Mutating a minibinder against a Halorussus zinc finger protein

The target is a small CPxCG-related zinc finger protein from Halorussus.

Target sequence: MSGFRFECAYCDELVVSESVDAVKANAEAHLEAHRDEMRDVFTVAFGGTDCQNECGYVFPEDVDEEVGFECRACGHDNFPPFVTQYVYWRIEKTESVDTPRSETDSDDDR

Starting binder: SLKRRVLRMVLRIKRILKKMSVKTLRKIMYKVLGRKPYGESYYPNNSIIVLQNLTIVITEILLKMIQ

Co-folded model of the target and the binder:
């Protein structure tokens, strides 16, 4: 079936849709179940950057520090912006998995 | 642990990448992925956002290699 897909790295879930936006939304919703499993990736990716609520808190850049998605200063949940960035680069086109991927760009699907 | 050693390696790589322009970071991202993202109507021009994205991708690749 033509379309786009997101394969969860943490379980067997596969999100498939003809719409990239639908795959993004469903993948982000699914990944809520994997918050704990994604904490280490968040730590290295968002370490040294500001909380999205602009409260002035900067996430630690230390893998030995216990880091949650909730800002220690204001309580804001930073999982949504993180998971949006995580999913953005992981959507694949499901059109003919045996076909060389570079044959066509995503905008050429039918 | 092996996972923690990988994460520390990623932080060292990130420090090197922080010194690069957003244009260079995008080129590295495309090379690592082997493609452009789908449905992209704009690319972030913010080097912080591109660095976060690149760090996520590198981390997942390296963690997968040690499984």
């Amino acid at each position: 079936m033509s379309g786009f897909r997101f394969e969860c790295a943490y379980c067997d879930e596969l999100v498939v849709s003809e719409s990239v936006d639908a795959v993004k939304a469903n993948a982000e919703a699914h990944l809520e179940a994997h918050r704990d499993e994604m904490r280490d990736v968040f730590t290295v990716a968002f370490g040294g950057t500001d909380c999205q609520n602009e409260c002035g808190y900067v996430f630690p850049e230390d893998v030995d520090e216990e880091v949650g998605f909730e800002c220690r200063a204001c309580g804001h949940d930073n999982f949504p912006p993180f998971v949006t960035q995580y999913v953005y680069w992981r959507i694949e086109k499901t059109e003919s998995v045996d076909t060389p991927r570079s044959e066509t760009d995503s905008d050429d699907d039918r | 642990s092996l996972k923690r050693r990988v994460l520390r390696m990623v932080l060292r790589i990130k420090r090197i990448l922080k010194k690069m322009s957003v244009k260079t970071l995008r080129k590295i991202m495309y090379k690592v992925l082997g493609r452009k993202p789908y449905g992209e109507s704009y690319y972030p021009n913010n080097s912080i956002i591109v660095l976060q994205n690149l760090t996520i991708v590198i981390t997942e690749i390296l963690l997968k290699m040690i499984q």

Every structure and binding outcome here is predicted, and none has been measured.

Q: Do the binder mutations R8N, L11K and Y30N together leave binding unchanged?

A: Yes, predicted binding is about the same, so the starting binder remains the working design. In helix 1, Asn8 loses arginine's salt bridge to target Asp64, and Lys11 keeps target Val63 but leaves Val44 and Glu61. In helix 2, Asn30 gives up tyrosine's contact with target Trp89. New contacts elsewhere may compensate.

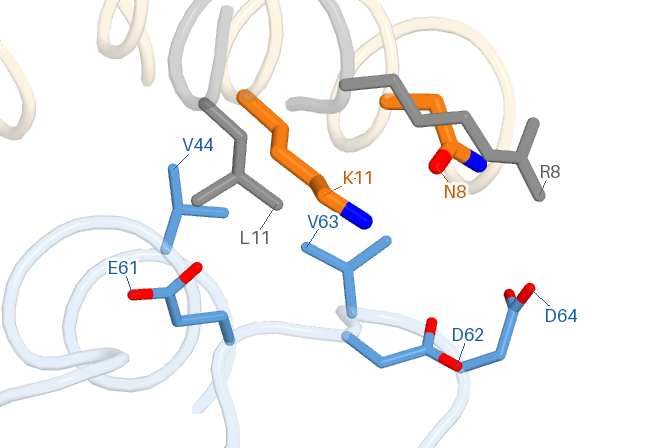
L11K and R8N, with old side chains gray, new ones orange, and target Val44, Glu61, Val63 and Asp64 blue. Throughout, dashed lines are the polar contacts of just the one model drawn; the text counts only contacts that most of the models share.

Q: Is the I56A variant better, worse or tied?

A: Better, by prediction, and I56A is kept. Ile56 in helix 3 lay against target Val41, Ala45, Phe82, Gln85 and Tyr86, whereas alanine only grazes the surface. The smaller residue may let the binder settle differently, since its loop gains contacts with target Val20, Arg90 and Glu92.

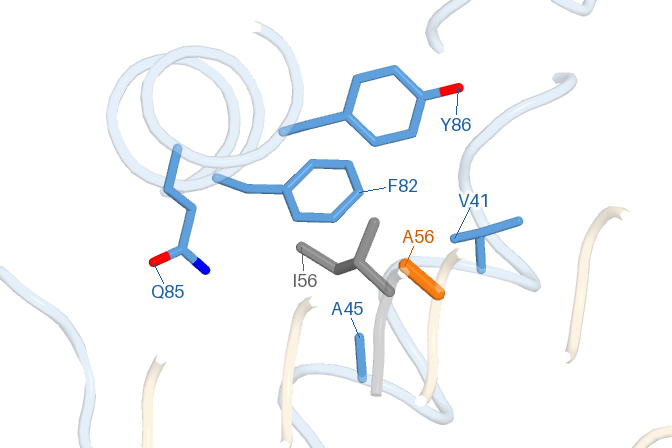
I56A among target Val41, Ala45, Phe82, Gln85 and Tyr86.

Q: True or false: P44E weakens binding?

A: False, predicted binding strengthens, and P44E joins the working design. This loop proline had no lasting contact, while glutamate lies against target Tyr88 and Trp89 and hydrogen-bonds to Tyr88. The gain could come from those contacts or from freeing the backbone of proline's constraint.

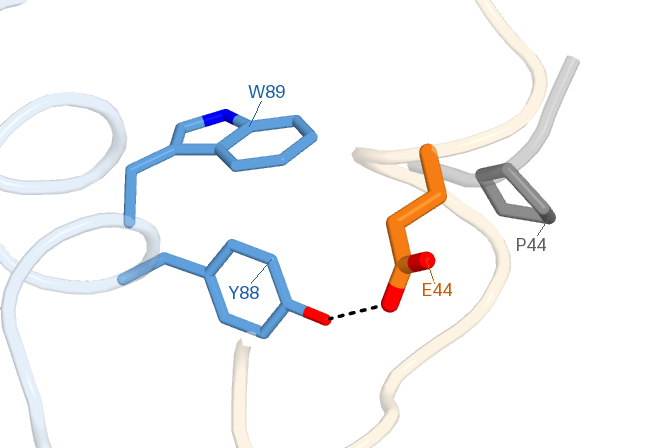
P44E beside target Tyr88 and Trp89.

Q: Do R35K, G39E and S47K together leave binding unchanged?

A: No, predicted binding goes up, and all three are kept. In the loop, Lys35 retains arginine's hydrogen bond to the backbone of target Arg90 and now also rests against that residue. Glu39 makes a backbone hydrogen bond to target Tyr88, which glycine only brushed. Position 47 in helix 3 has no steady contact before or after. No single mutation can take the credit.

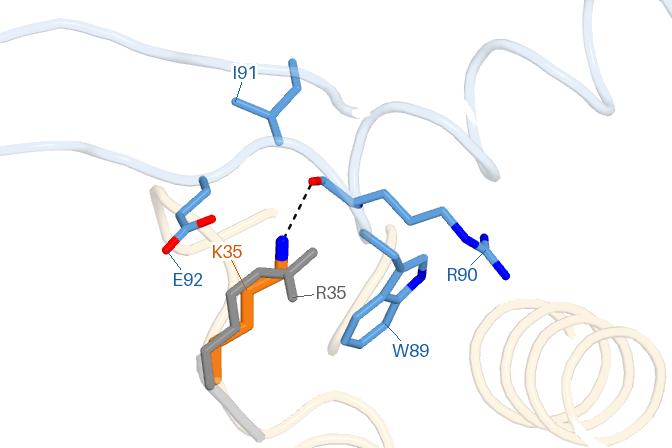
R35K beside target Trp89, Arg90, Ile91 and Glu92.

Q: Which tag fits P37D: better, worse or tie?

A: Worse, in the prediction, so it is dropped. The loop's Pro37 sat against target Tyr88 and Trp89, but aspartate meets target Lys93 instead, and neighbouring contacts rearrange. A charged residue probably replaces neither proline's nonpolar surface nor its hold on the loop's shape.

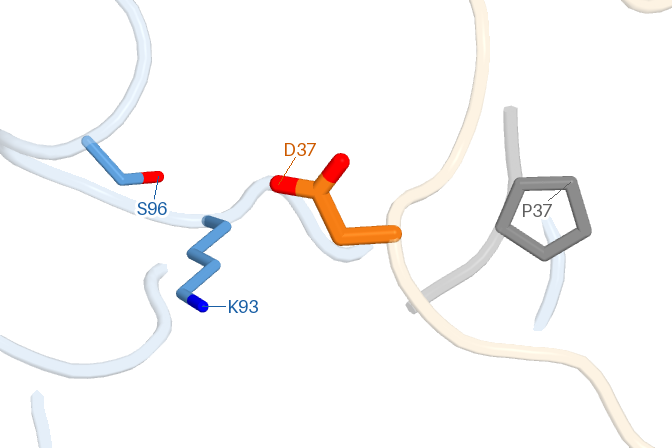
P37D near target Lys93 and Ser96, with the old binder laid onto the new pose.

Q: True or false: combining K3A, R8L and V10I weakens binding?

A: False, predicted binding hardly shifts, and the working design stands. Helix 1 loses the salt bridges from Lys3 and Arg8 to target Asp40 and Asp64, while Leu8 and Ile10 still touch target Val63 and Val44, respectively. Those charge pairs appear dispensable in this combination.

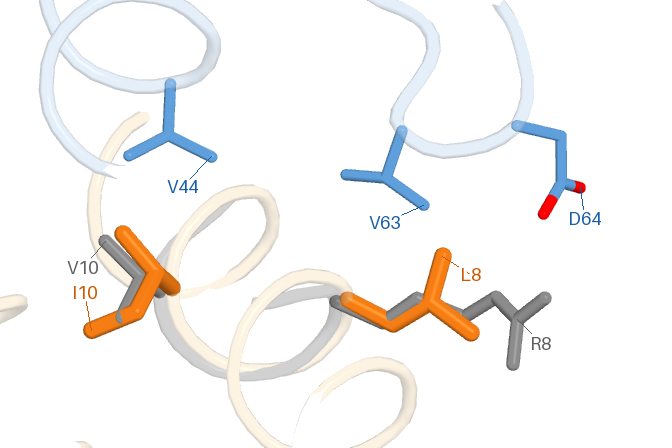
R8L and V10I with target Val44, Val63 and Asp64.

Q: Does Q52I leave binding unchanged?

A: Yes, essentially, as modelled, so Gln52 stays in helix 3. Isoleucine keeps the contacts with target Ala45 and Phe46 and trades a hydrogen bond to Thr49 for packing against Thr49 and Phe82. The exchange seems roughly even.

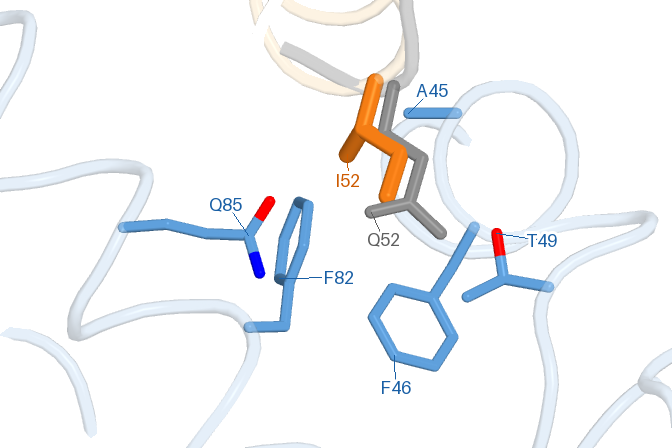
Q52I among target Ala45, Phe46, Thr49 and Phe82.

Q: Is L33F better, worse or a tie?

A: A predicted tie, so Leu33 stays in helix 2. Both side chains touch target Trp89, and phenylalanine also reaches Arg90. Binder Lys35 loses its own hold on that arginine, which may cancel any benefit.

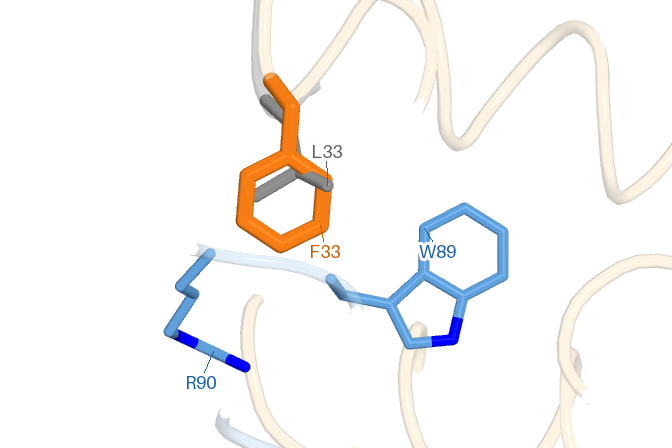
L33F beside target Trp89 and Arg90.

Q: True or false: E44S makes a weaker binder?

A: False, computed binding barely moves, and Glu44 stays. In the working design, this loop glutamate now touches only target Trp89. Serine keeps that contact and hydrogen-bonds to target Tyr88. The earlier gain from replacing proline therefore seems not to depend on a negative charge.

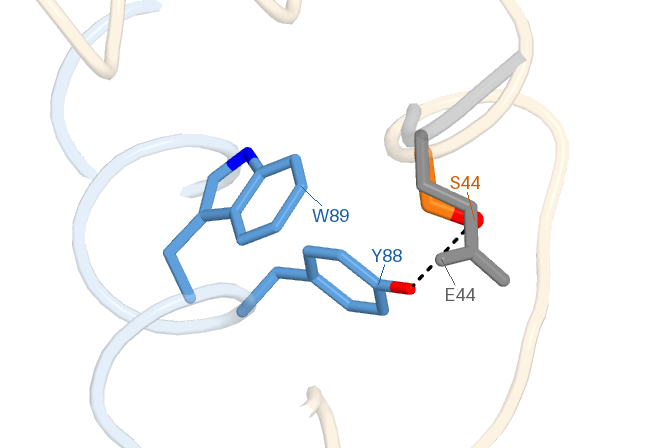
E44S beside target Tyr88 and Trp89.

Q: Is binding unchanged by K35G?

A: Yes, it is predicted to be much the same, and Lys35 stays. Glycine gives up the contacts with target Arg90 and Glu92, including the hydrogen bond to the Arg90 backbone. This loop side chain apparently adds little overall.

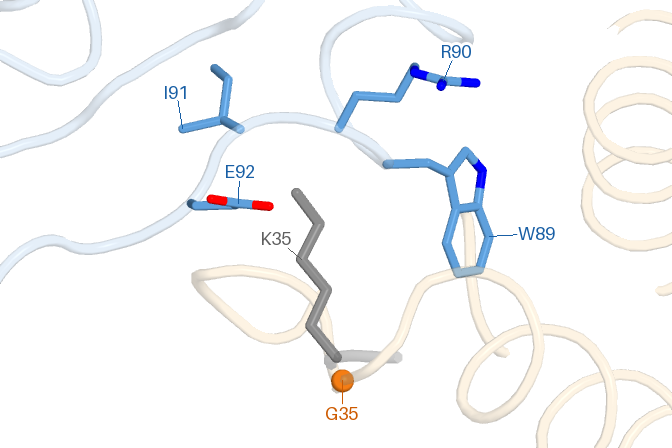
K35G near target Trp89, Arg90, Ile91 and Glu92.

Q: Does P37I come out better, worse or tied?

A: Worse, as modelled, so Pro37 stays. Isoleucine preserves the contacts with target Tyr88 and Trp89 and adds Ile91, but binder Glu39 and Ser41 lose interactions with Tyr88. With both a charged and a hydrophobic replacement faring worse, proline's likely role is to shape the loop.

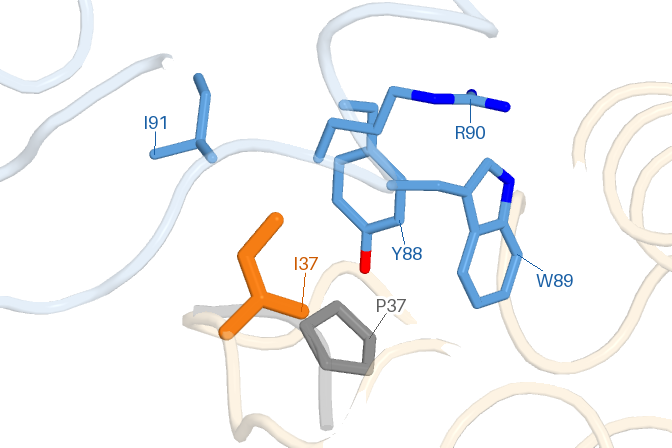
P37I beside target Tyr88, Trp89, Arg90 and Ile91.

Q: True or false: L7R weakens binding?

A: False, predicted binding holds about level, and Leu7 stays in helix 1. Arginine retains leucine's contacts with target Asp40, Val44 and Val63, adding salt bridges to Asp40 and Glu66 and hydrogen bonds to the target backbone. Binder Lys3 and Arg4 lose their salt bridges, so charge pairing may simply be redistributed.

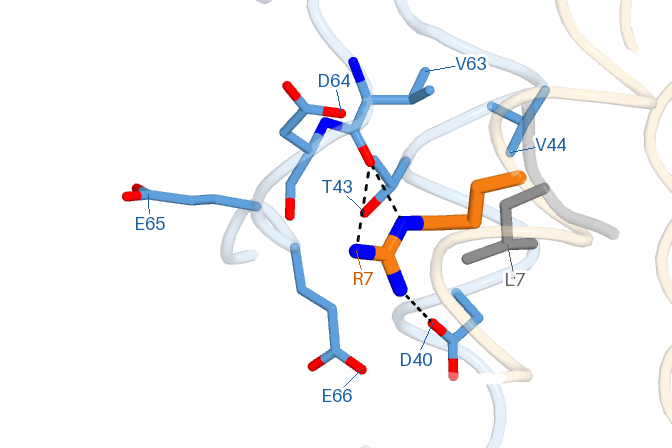
L7R among target Asp40, Val44, Val63, Asp64 and Glu66.

Q: Does S41A leave binding unchanged?

A: No, predicted binding goes down, and the mutation is dropped. Alanine still touches target Tyr88 and adds Trp89, but binder Tyr30 and Leu33 lose that tryptophan. Serine's hydroxyl may help organise the loop, though its target contacts do not establish this.

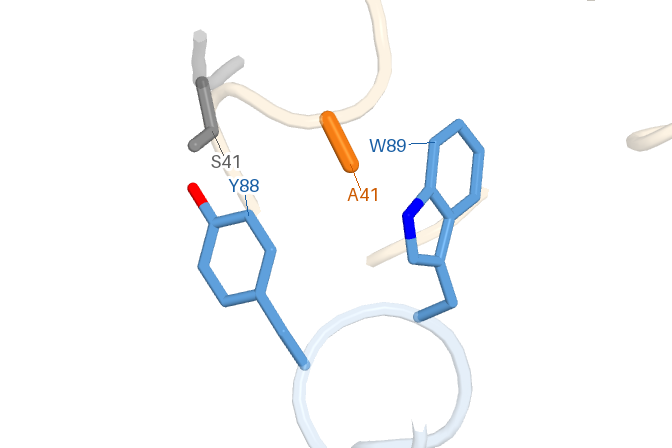
S41A near target Tyr88 and Trp89, with the old binder laid onto the new pose.

Q: Are R8Y, K18Y and K35W together better, worse or tied?

A: Worse, by prediction, and none is kept. Tyr8 swaps a salt bridge for hydrogen bonds to target Asp62 and Asp64, and Tyr18 loses the bridge to target Glu61. Trp35 shifts from target Arg90 and Glu92 to Tyr88 and Trp89, which binder Pro37 no longer touches. The bulky ring may crowd the loop, but its effect is not isolated.

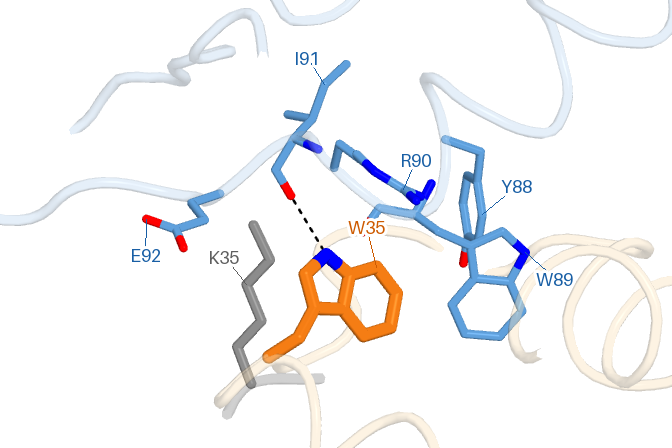
K35W beside target Tyr88, Trp89, Arg90, Ile91 and Glu92.

Q: True or false: Y38V makes a weaker binder?

A: False, modelled binding scarcely changes, and Tyr38 stays in the loop. Valine keeps target Phe4 and Ile91, leaves Val20, Lys24 and Tyr88, and picks up Glu92 and Lys93. Binder Glu39 may compensate by forming a salt bridge with target Lys24.

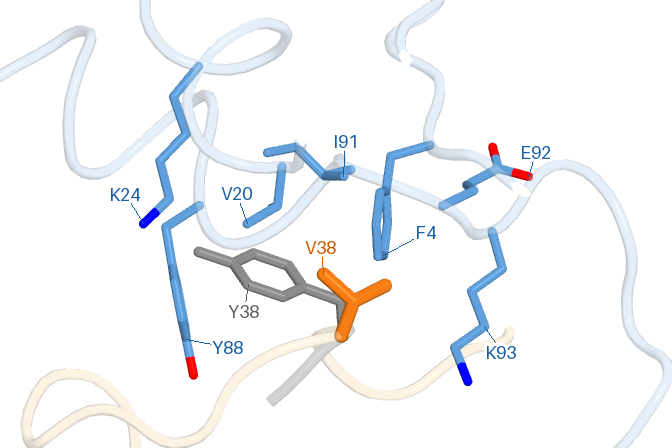
Y38V among target Phe4, Val20, Lys24, Tyr88 and Ile91.

Q: Does L11R leave binding as it was?

A: Yes, roughly, in the prediction, so Leu11 stays in helix 1. Arginine still touches target Glu61 and Val63 but loses Val44. A new hydrogen bond to the Glu61 backbone may offset the lost nonpolar contact.

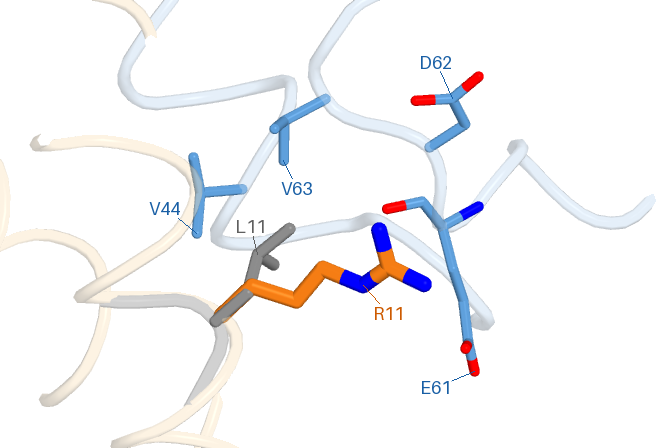
L11R beside target Val44, Glu61, Asp62 and Val63.

Q: Which tag fits K18H: better, worse or tie?

A: Tie, as computed, and Lys18 stays in helix 1. Histidine, shorter and mostly uncharged, loses the salt bridge to target Glu61 and gains nothing, suggesting that the bridge contributes little.

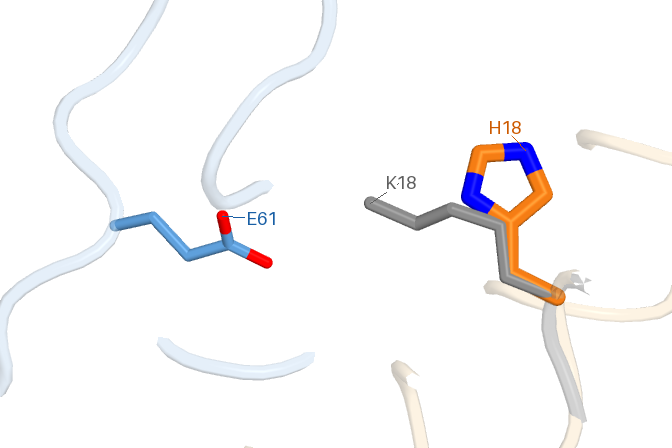
K18H near target Glu61.

Q: True or false: I48N weakens binding?

A: False, predicted binding barely shifts, and Ile48 stays. This helix 3 residue only skimmed target Thr49, and asparagine makes no lasting contact, so there was probably little to lose.

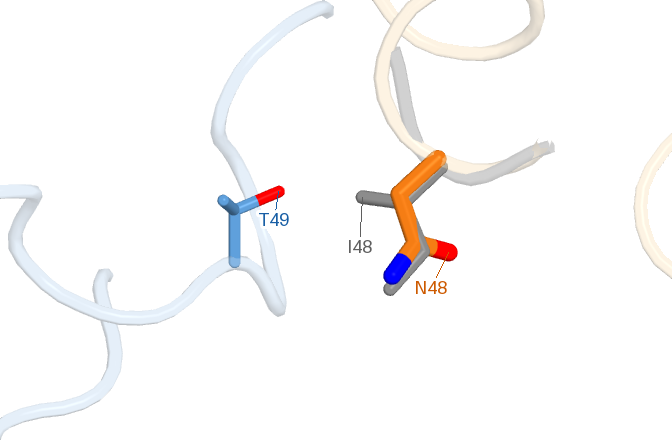
I48N near target Thr49.

Q: Does K18S leave binding unchanged?

A: Yes, expected binding is about the same, and the mutation is not kept. Like histidine, serine loses the salt bridge to target Glu61. Surface charge pairs often add little because water already solvates both partners, which may be the case here.

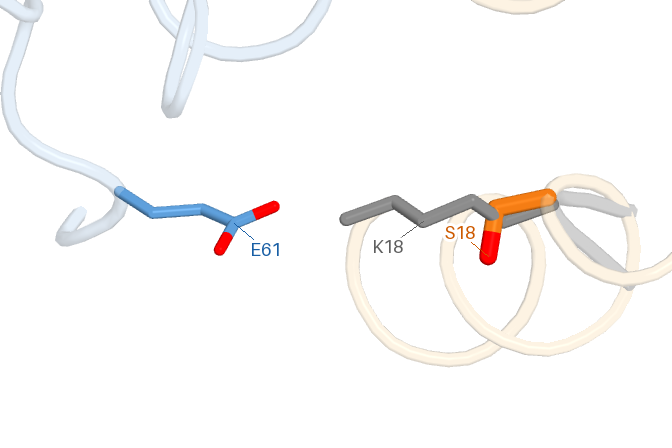
K18S near target Glu61.

The best design overall carries R35K, G39E, P44E, S47K and I56A. It is predicted to bind far better than the starting binder, with a confidently modelled interface.

Final sequence: SLKRRVLRMVLRIKRILKKMSVKTLRKIMYKVLGKKPYEESYYENNKIIVLQNLTAVITEILLKMIQ

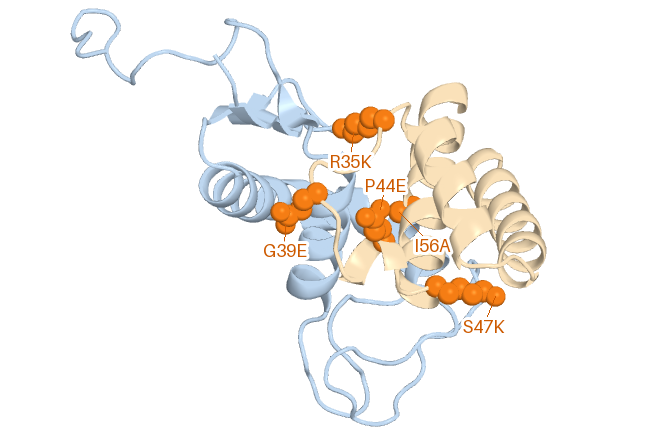
The final complex, with the target pale blue, the binder pale orange and side chains that differ from the start as orange spheres.

The predictions favour a binder that surrounds target Tyr88 and Trp89 with a well-shaped loop, supported by Met29, Tyr30 and Leu33 of helix 2. In that loop they prefer proline at 37, serine at 41, and glutamate or serine over proline at 44. In helix 3 they favour alanine over the bulkier isoleucine at 56, while nearby Gln52, Asn53 and Glu60 pair with polar target groups, including Thr49, Gln85 and Arg90.

Helix 1 covers target Val44 and Val63 with Leu7, Val10 and Leu11, although arginine is tolerated at 7 or 11. Binder Lys14 hydrogen-bonds to the target backbone, but its importance is untested. Adding or removing salt bridges along this helix generally makes little predicted difference. What the predictions advise against is replacing Pro37, removing the Ser41 hydroxyl, restoring bulk at 56 and, less certainly, putting a large aromatic at 35.